# Mutational analysis of a minibinder designed against gluconokinase

Target, gluconokinase: MIIVVMGVSGCGKSTVGADLAKHLKCDFQDADDFHPQANKDKMSNGIPLTDEDRWPWLHAIRDYMDKEKAAGRSVVFACSALKKAYRDLLNDKDDVHFVYLKGSEELIADRLSHRSSHFFNPKLLHSQFETLEDPSGEDNVFVVDIREDPDAIVNTVKKEMANWK

Starting minibinder, 65 residues: SEEVIKMYKKDLDLDLMELVIFYMDLREEFGSEEKVEEYLKEKLKGSLAENAEEFVKAMSAFLAQ

Predicted structure:
């Protein structure tokens, strides 16, 4: 089974994803670990990534998914997956279940500002919401409200998994 | 080294690019690795504060590549 926990920064992707992987007794993977060196070089110079930079990254993730699936293993990814084109590439074999951690920009901004005002950048958060192509209503996307605590979110996803192939 | 980056990403809920920008902004503001480390120890809690030195080293190595 392949699960991608998606959403903007501050939505809880890694916490929920790691907890789901623990429940399934499978690997948790951070999608950032799959960036080719060229993308890491751009990041180290403070240069934003383009869509063209992302295609090799997304293909590397898909290749890993294919290997795990061929070995009969499950895997959970944390990946923002903000554009439909990115989700379509990851799910090109119709075998990925997306968990969309949905929260309003206001809610997420409020949560991040309470952690520390120095660590919150509203421009970065706003940019992610502008990039986000809302996946609600897509067949393979399960929407979860982040007002629920992480344990409740994990339990909700576990119940929904009974409906997955 | 990679473990401390993952810890910071998870607890701050940032992707890699955002974590890099976060660190670069602190280096510009404080001017040295030592001052950034002192700041992180003062402002963060638990495991993040305990591992601030290793985080600063890992991020500085990342920027130097």
């Amino acid at each position: 089974m392949i699960i991608v926990v998606m959403g903007v920064s501050g939505c809880g992707k890694s916490t929920v994803g790691a907890d789901l992987a623990k429940h399934l007794k499978c690997d948790f993977q951070d999608a950032d670990d799959f960036h080719p060196q060229a993308n890491k070089d751009k990041m180290s110079n403070g240069i934003p990534l383009t869509d063209e930079d992302r295609w090799p990254w997304l293909h590397a993730i898909r290749d890993y998914m294919d290997k795990e699936k061929a070995a009969g293993r499950s895997v959970v990814f944390a990946c923002s997956a903000l554009k439909k084109a990115y989700r379509d590439l990851l799910n090109d074999k119709d075998d990925v279940h997306f968990v969309y951690l949905k929260g309003s920009e206001e809610l997420i901004a409020d949560r991040l500002s309470h952690r520390s005002s120095h660590f919150f950048n509203p421009k970065l958060l706003h940019s992610q919401f502008e990039t986000l192509e809302d996946p609600s209503g897509e067949d393979n996307v399960f929407v979860v409200d982040i007002r629920e605590d992480p344990d409740a979110i994990v339990n909700t996803v576990k119940k929904e998994m009974a409906n997955w192939k | 080294s990679e473990e401390v980056i993952k810890m910071y990403k998870k607890d701050l809920d940032l992707d890699l690019m955002e974590l890099v920008i976060f660190y670069m902004d602190l280096r510009e503001e404080f001017g040295s690795e030592e001052k950034v480390e002192e700041y992180l120890k003062e402002k963060l809690k638990g495991s993040l504060a305990e591992n601030a030195e290793e985080f600063v080293k890992a991020m500085s190595a990342f920027l130097a590549q």

The site centred on the target's glycine-rich loop, Ser9 to Gly12, which met binder Asp13 in the loop between the first two of the binder's four helices. On one side lay the acidic target residues Asp30, Asp32 and Asp33 and a helix bearing Lys40, Met43 and Ser44. On the other lay the target segment from Arg115 to Gln128, including Phe119.

All structures were computed, and each reported change in binding is a prediction from the modelled interface, not a measurement. Each mutant was made from and compared with the template, the best design at that point, which was replaced only when a mutant came out ahead.

(1) The first mutant combined Lys10 to Pro with Glu18 to Asp. Lys10, in helix 1, had rested against target Ser14, and Glu18, in helix 2, had hydrogen-bonded to target Ser9 and Gln128. Predicted affinity was lower, and the binder could not be placed with confidence. Proline lacks a backbone amide hydrogen and may have disrupted helix 1, although this mutant did not separate the two mutations.

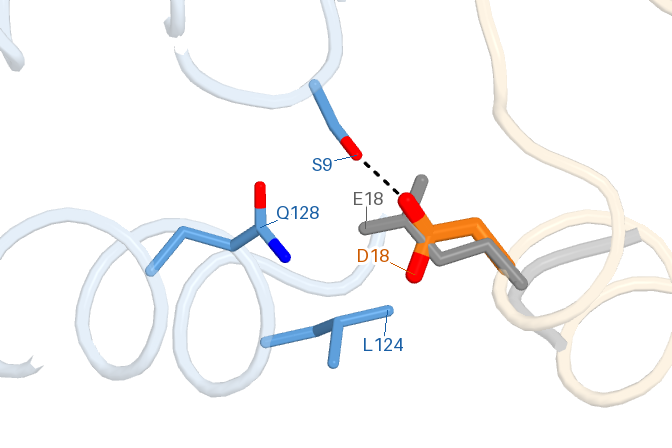
Glu18 to Asp beside target Ser9, Leu124 and Gln128, with the old side chain in gray, the new one in orange and target residues in blue. Only one of the repeated predictions is pictured each time, with dashes for its possible hydrogen bonds; a bond that most other predictions lack is treated as absent in the text.

(2) Lys9 to Asn was paired with Glu29 to Tyr. Lys9, in helix 1, had formed salt bridges with target Asp30 and Asp32, while Glu29, in helix 2, had hydrogen-bonded to target His118. The mutant came out behind in the prediction, with no reliable binding geometry. Loss of the positive charge facing the acidic patch was a plausible cause, but the bulky tyrosine could also have contributed.

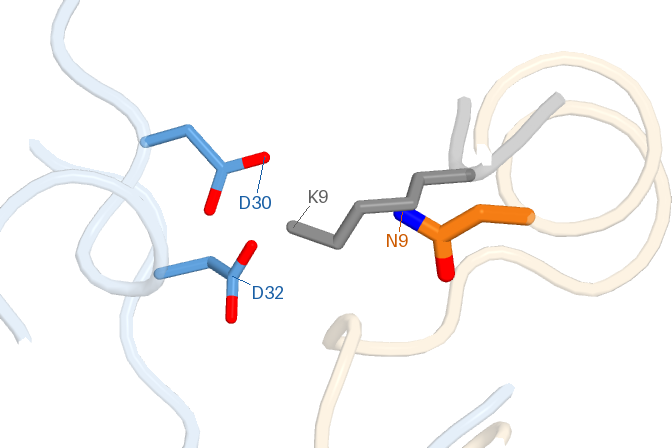
Lys9 to Asn, with target Asp30 and Asp32.

(3) Phe62 to Tyr added a hydroxyl to a helix 4 ring that had lain against target Lys40, Met43 and Ser44. The mutation was predicted to be damaging. The resulting complex was too uncertain to interpret, but this surface may have offered the hydroxyl too little room or no hydrogen-bond partner.

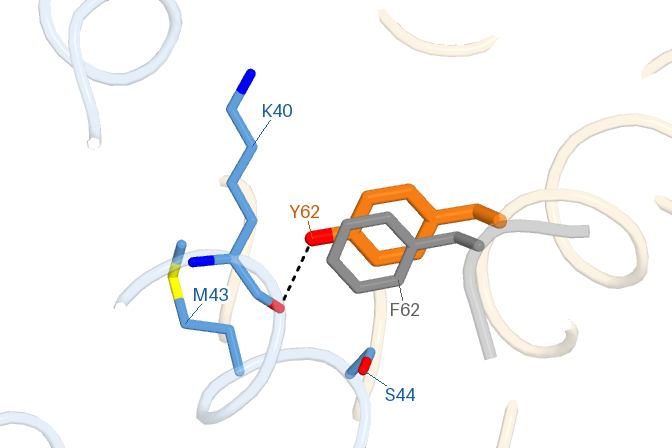
Phe62 to Tyr, with target Lys40, Met43 and Ser44.

(4) Ala64 to Ser altered a helix 4 residue that had no consistent contact with the target. Predicted affinity was about the same, and the template was kept. Serine likewise found no steady partner, which probably explained the indifference. Elsewhere, binder Glu18 gained a contact with target Leu124, to no evident benefit.

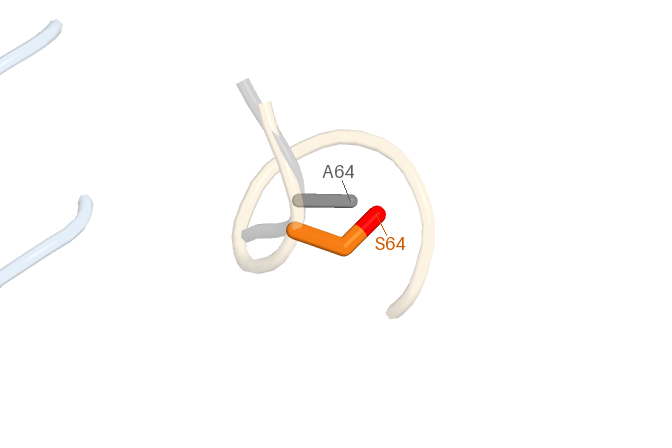
Ala64 to Ser, with no target residue close enough to be drawn.

(5) Asp11 to Trp, in helix 1, was made together with Leu63 to His, in helix 4. Asp11 had only grazed target Arg115, and Leu63 had leaned on target Ser44. The pair was predicted to be tolerated, without advantage, and was not retained. Trp11 lay against target Arg115 and Phe119 and hydrogen-bonded to Arg115 through its backbone, while His63 bonded to the backbone of target Ser44. Binder Asp15 gained a salt bridge with target Lys13 but also approached the like-charged target Asp32. The added contacts may have been offset by such costs.

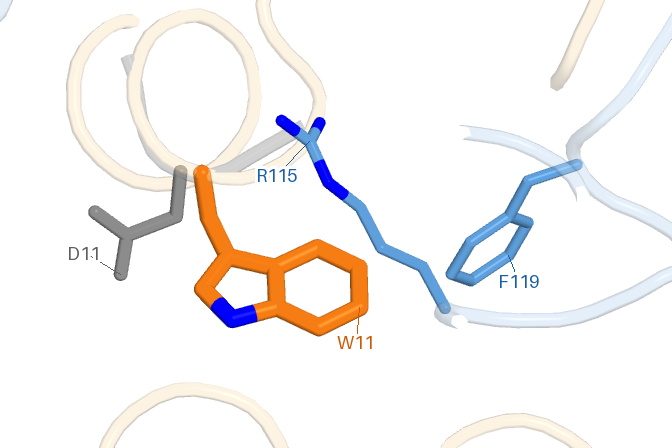
Asp11 to Trp, with target Arg115 and Phe119.

(6) Lys9 to Phe was combined with Leu44 to Ala. The lysine had paired with target Asp30 and Asp32, and Leu44, in a binder loop, had touched target Phe119. Together the mutations were expected to reduce affinity, and no dependable pose emerged. As in mutant 2, removing the charge at position 9 accompanied a poorer result, suggesting that the salt bridges mattered, although neither mutant changed Lys9 alone.

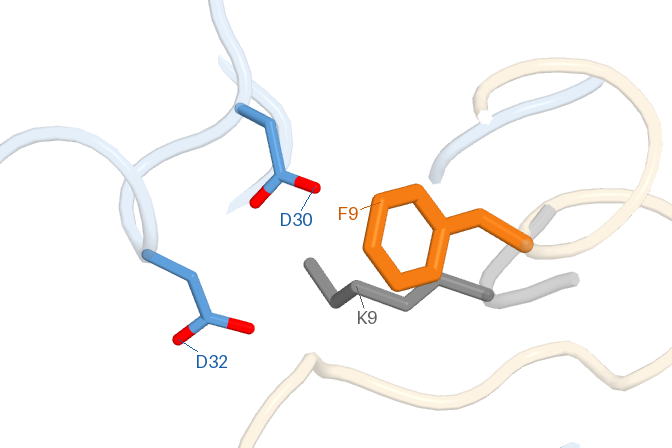
Lys9 to Phe, with the mutant laid onto the template's pose beside target Asp30 and Asp32.

(7) Leu12 to Glu introduced a charge at the end of helix 1, where the leucine backbone had hydrogen-bonded to target Arg115. This was expected to hurt binding, and the binder's position became uncertain. A neighbouring arginine was evidently not enough to favor an acid. The position may have needed a nonpolar side chain, particularly between the binder's already acidic Asp11 and Asp13.

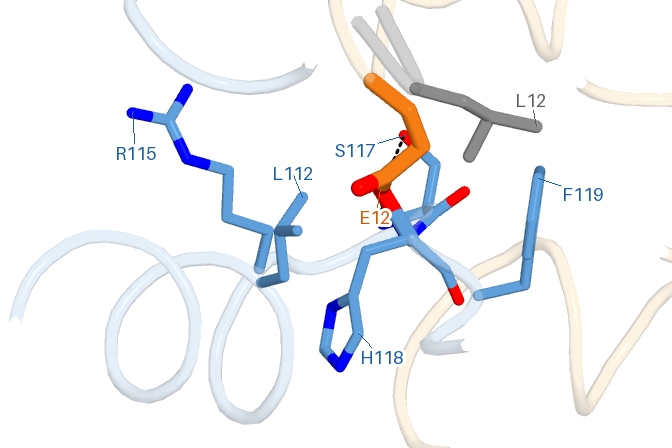
Leu12 to Glu, with target Leu112, Arg115, Ser117, His118 and Phe119.

(8) Met17 to Arg replaced a helix 2 side chain that had nestled against target Met43 and Gly46. The prediction put this mutant behind the template and gave no trustworthy arrangement of the chains. Arginine may have fitted poorly on this largely nonpolar patch, or been repelled by target Arg54 nearby.

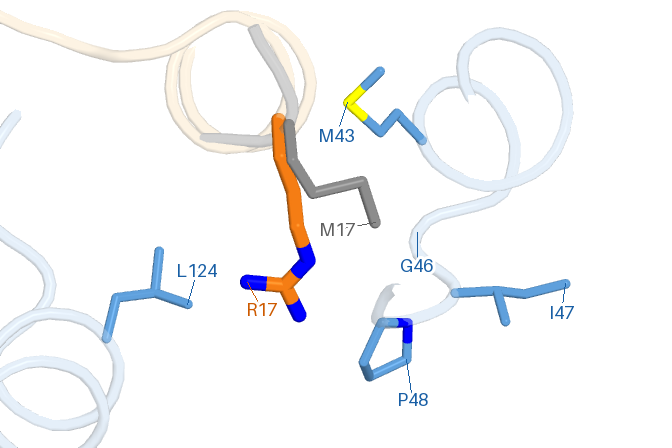
Met17 to Arg, with target Met43, Gly46, Ile47, Pro48 and Leu124.

(9) Gln65 to Met changed the binder's last residue, which had hydrogen-bonded to target Gln37. The mutant had lower predicted affinity and an ill-defined pose. Methionine is similar in size to glutamine but lacks its amide, so the loss of that polar contact was a possible explanation.

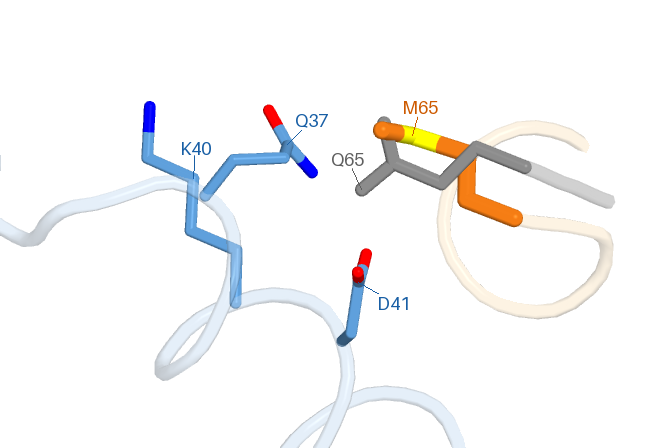
Gln65 to Met, with target Gln37, Lys40 and Asp41.

(10) Lys6 to Glu and Met17 to Glu were introduced together. Lys6, in helix 1, had formed a salt bridge with target Asp33, and Met17 had contacted target Met43 and Gly46. The mutant came out level in the prediction, leaving the template in place. Glu6 sat near the like charges of target Asp30 and Asp33. Glu17 touched target Met43 and Leu49, hydrogen-bonded to the Leu49 backbone and formed a salt bridge with target Arg54. Elsewhere, binder Asp13 gained contacts with target Gly12 and Lys13, while binder Glu18, Ile21 and Leu44 lost theirs with target Ser9, Leu124 and Phe119, respectively. Gains around position 17 may have balanced the repulsion and the losses.

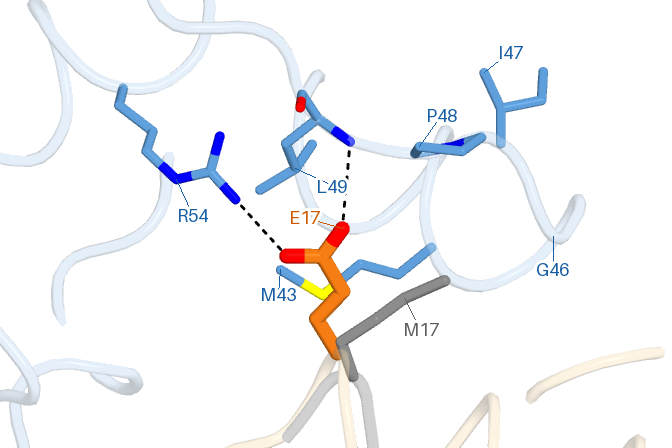
Met17 to Glu, with target Met43, Gly46, Ile47, Pro48, Leu49 and Arg54.

(11) Asp13 to Gly removed the side chain that had hydrogen-bonded to the backbone of target Gly10, Cys11 and Gly12. The mutation was expected to reduce affinity, and the complex could not be modelled with confidence. Glycine-rich loops of this kind often cradle an anion with their backbone amides. The aspartate probably filled that role, whereas glycine offered no carboxylate and would have loosened the binder loop.

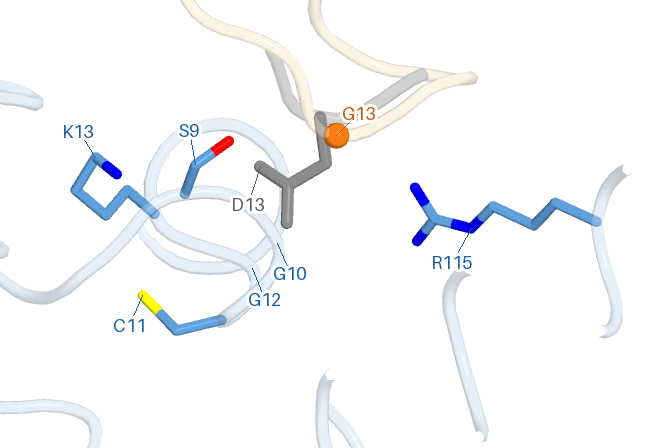
Asp13 to Gly, with target Ser9 through Lys13 and Arg115.

(12) Lys10 to Arg was paired with Tyr39 to Phe. Lys10 had contacted target Ser14, and Tyr39, in helix 3, had lain against target His118 and Phe119. The pair was predicted to be advantageous, and this mutant became the template. Both new residues kept the same partners, so the contacts did not explain the gain. Each mutation preserved the character of its position, one basic and one aromatic, and neither could be credited alone.

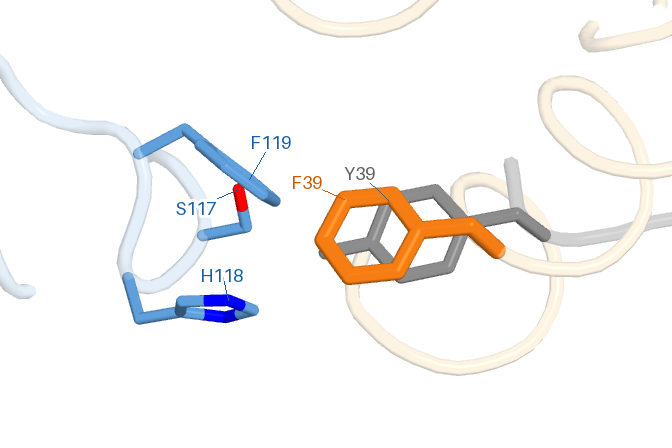
Tyr39 to Phe, with target Ser117, His118 and Phe119.

(13) Lys6 to Ser and Leu12 to Ser shortened two helix 1 side chains. Lys6 had paired with target Asp33, and Leu12 in this template had lightly brushed target Leu112, Arg115 and Ser116. Predicted affinity was lower, with no well-defined pose. Because loss of Lys6 had been tolerated in mutant 10, albeit with possible compensation, the exchange of leucine for a polar residue was the more suspect mutation.

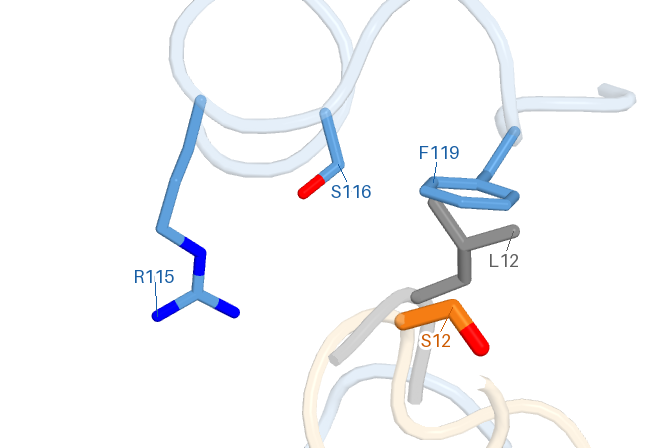
Leu12 to Ser, with target Arg115, Ser116 and Phe119.

(14) Glu2 to Lys was combined with Asp11 to Glu, both in helix 1. Glu2 had made no steady target contact, and Asp11 had only skimmed target Arg115. The mutant came out ahead in the prediction, and both mutations were carried forward. Glu11 still scarcely reached the arginine, and Lys2 lay near the like-charged target Lys40. Binder Asp15 gained a salt bridge with target Lys13 and approached target Asp32, but the same had happened without benefit in mutant 5. The contacts thus gave no clear explanation, though glutamate's greater preference for helices may have steadied helix 1.

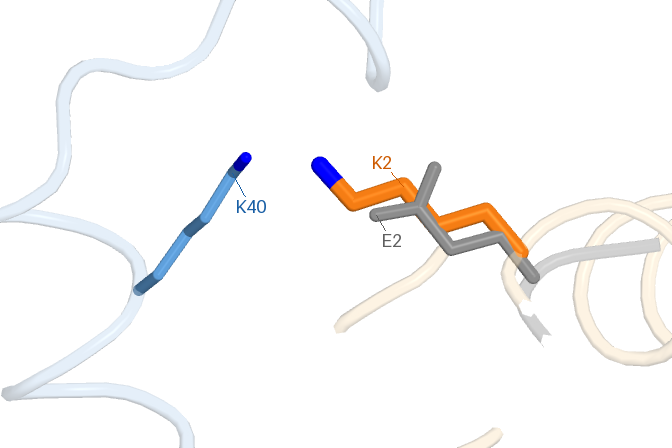
Glu2 to Lys, with target Lys40.

(15) Glu18 to Asp, made on its own, shortened the side chain that had hydrogen-bonded to target Ser9 and Gln128. It was expected to enhance affinity and entered the template. Asp18 kept both bonds and also met target Phe120. Binder Leu12, Asp13 and Leu14 gained packing against target Arg115, Gly12 and Phe120, respectively. The shorter acid probably let this stretch of the binder settle closer to the target. The result also pointed to proline as the liability in mutant 1, although the templates differed.

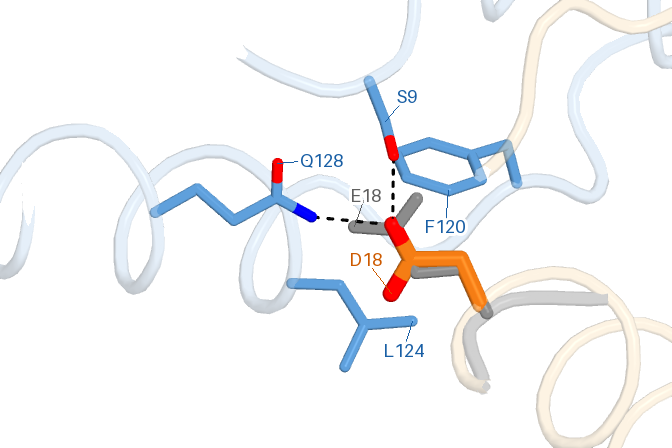
Glu18 to Asp, with target Ser9, Phe120, Leu124 and Gln128.

(16) Leu12 to Tyr placed an aromatic ring where leucine had rested on target Arg115. Predicted affinity was far lower. Tyr12 contacted target Arg115, Ser116 and Phe119, and binder Tyr8 also reached Phe119. However, binder Asp13 lost a salt bridge with target Arg115, and binder Leu14 and Asp18 both parted from target Phe120. The larger residue appeared to gain its own contacts at the expense of the fit around it.

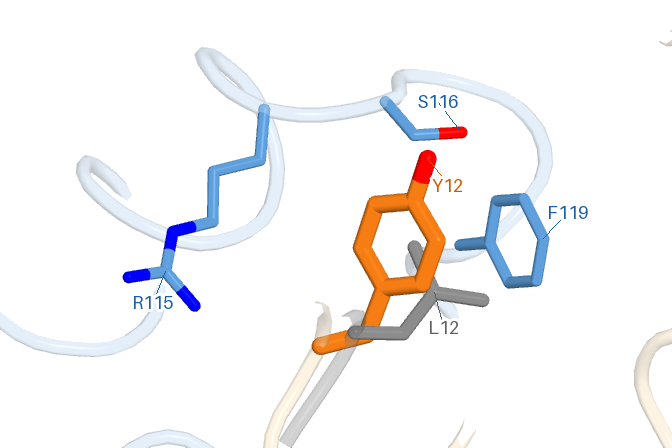
Leu12 to Tyr, with target Arg115, Ser116 and Phe119.

(17) Leu12 to Thr was paired with Phe22 to Tyr. Leu12 had lain against target Arg115, and Phe22, in helix 2, against target Ser116 and Phe119. The combination was predicted to be severely damaging. Thr12 hydrogen-bonded through its backbone to target Ser116, and Tyr22 bonded to the backbone of target His118. Both touched target Phe119, as now did binder Tyr8, Leu14 and Leu19. Meanwhile, binder Leu14 left target Phe120, Lys9 lost its packing against target Asp32, and Asp15 lost a backbone hydrogen bond to target Ser9. Regrouping around Phe119 may have disturbed the central contacts, though either mutation could have been responsible.

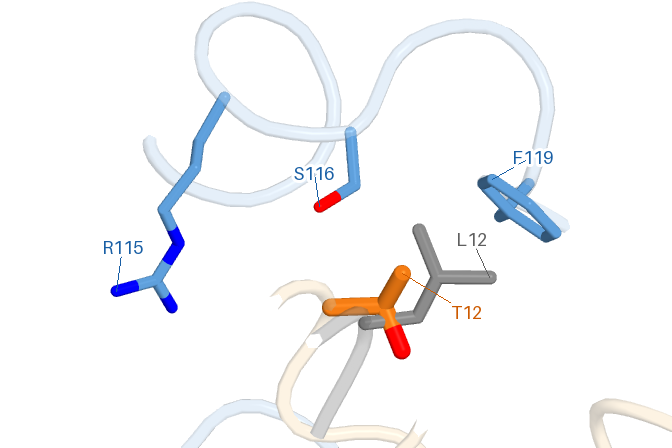
Leu12 to Thr, with target Arg115, Ser116 and Phe119.

The best design was mutant 15, which carried Glu2 to Lys, Lys10 to Arg, Asp11 to Glu, Glu18 to Asp and Tyr39 to Phe. It came out far ahead of the starting design in the prediction, with a confidently modelled interface.

Final sequence: SKEVIKMYKRELDLDLMDLVIFYMDLREEFGSEEKVEEFLKEKLKGSLAENAEEFVKAMSAFLAQ

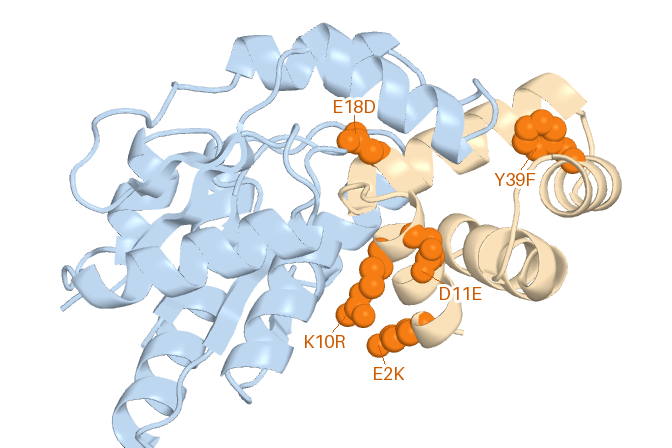
The final complex, with the target in pale blue, the binder in pale orange and side chains that differ from the start as orange spheres.

At the centre of the site, the predictions favored aspartate at binder position 13 to engage the target's glycine-rich loop, and aspartate over glutamate at 18 to meet target Ser9, Phe120 and Gln128. They also favored leucine at 12, against target Arg115: every mutant with an acidic, small polar or aromatic replacement fell behind. Contact between binder Leu14 and target Phe120 appeared with the last gain and vanished in both of the largest losses.

Around this centre, the predictions favored keeping Lys9 opposite target Asp30 and Asp32, Phe62 against target Met43 and its neighbours, and Gln65 beside target Gln37. The best design also had Arg10 on target Ser14 and Phe22 and Phe39 on target Phe119, although these positions, like position 9, were only changed in pairs. Position 17 accepted methionine or, in a double mutant, glutamate, and position 64 tolerated serine. The predictions argued against arginine at 17, a ring hydroxyl at 62, probably proline in helix 1, and extra packing on target Phe119 when it came at the cost of the central contacts.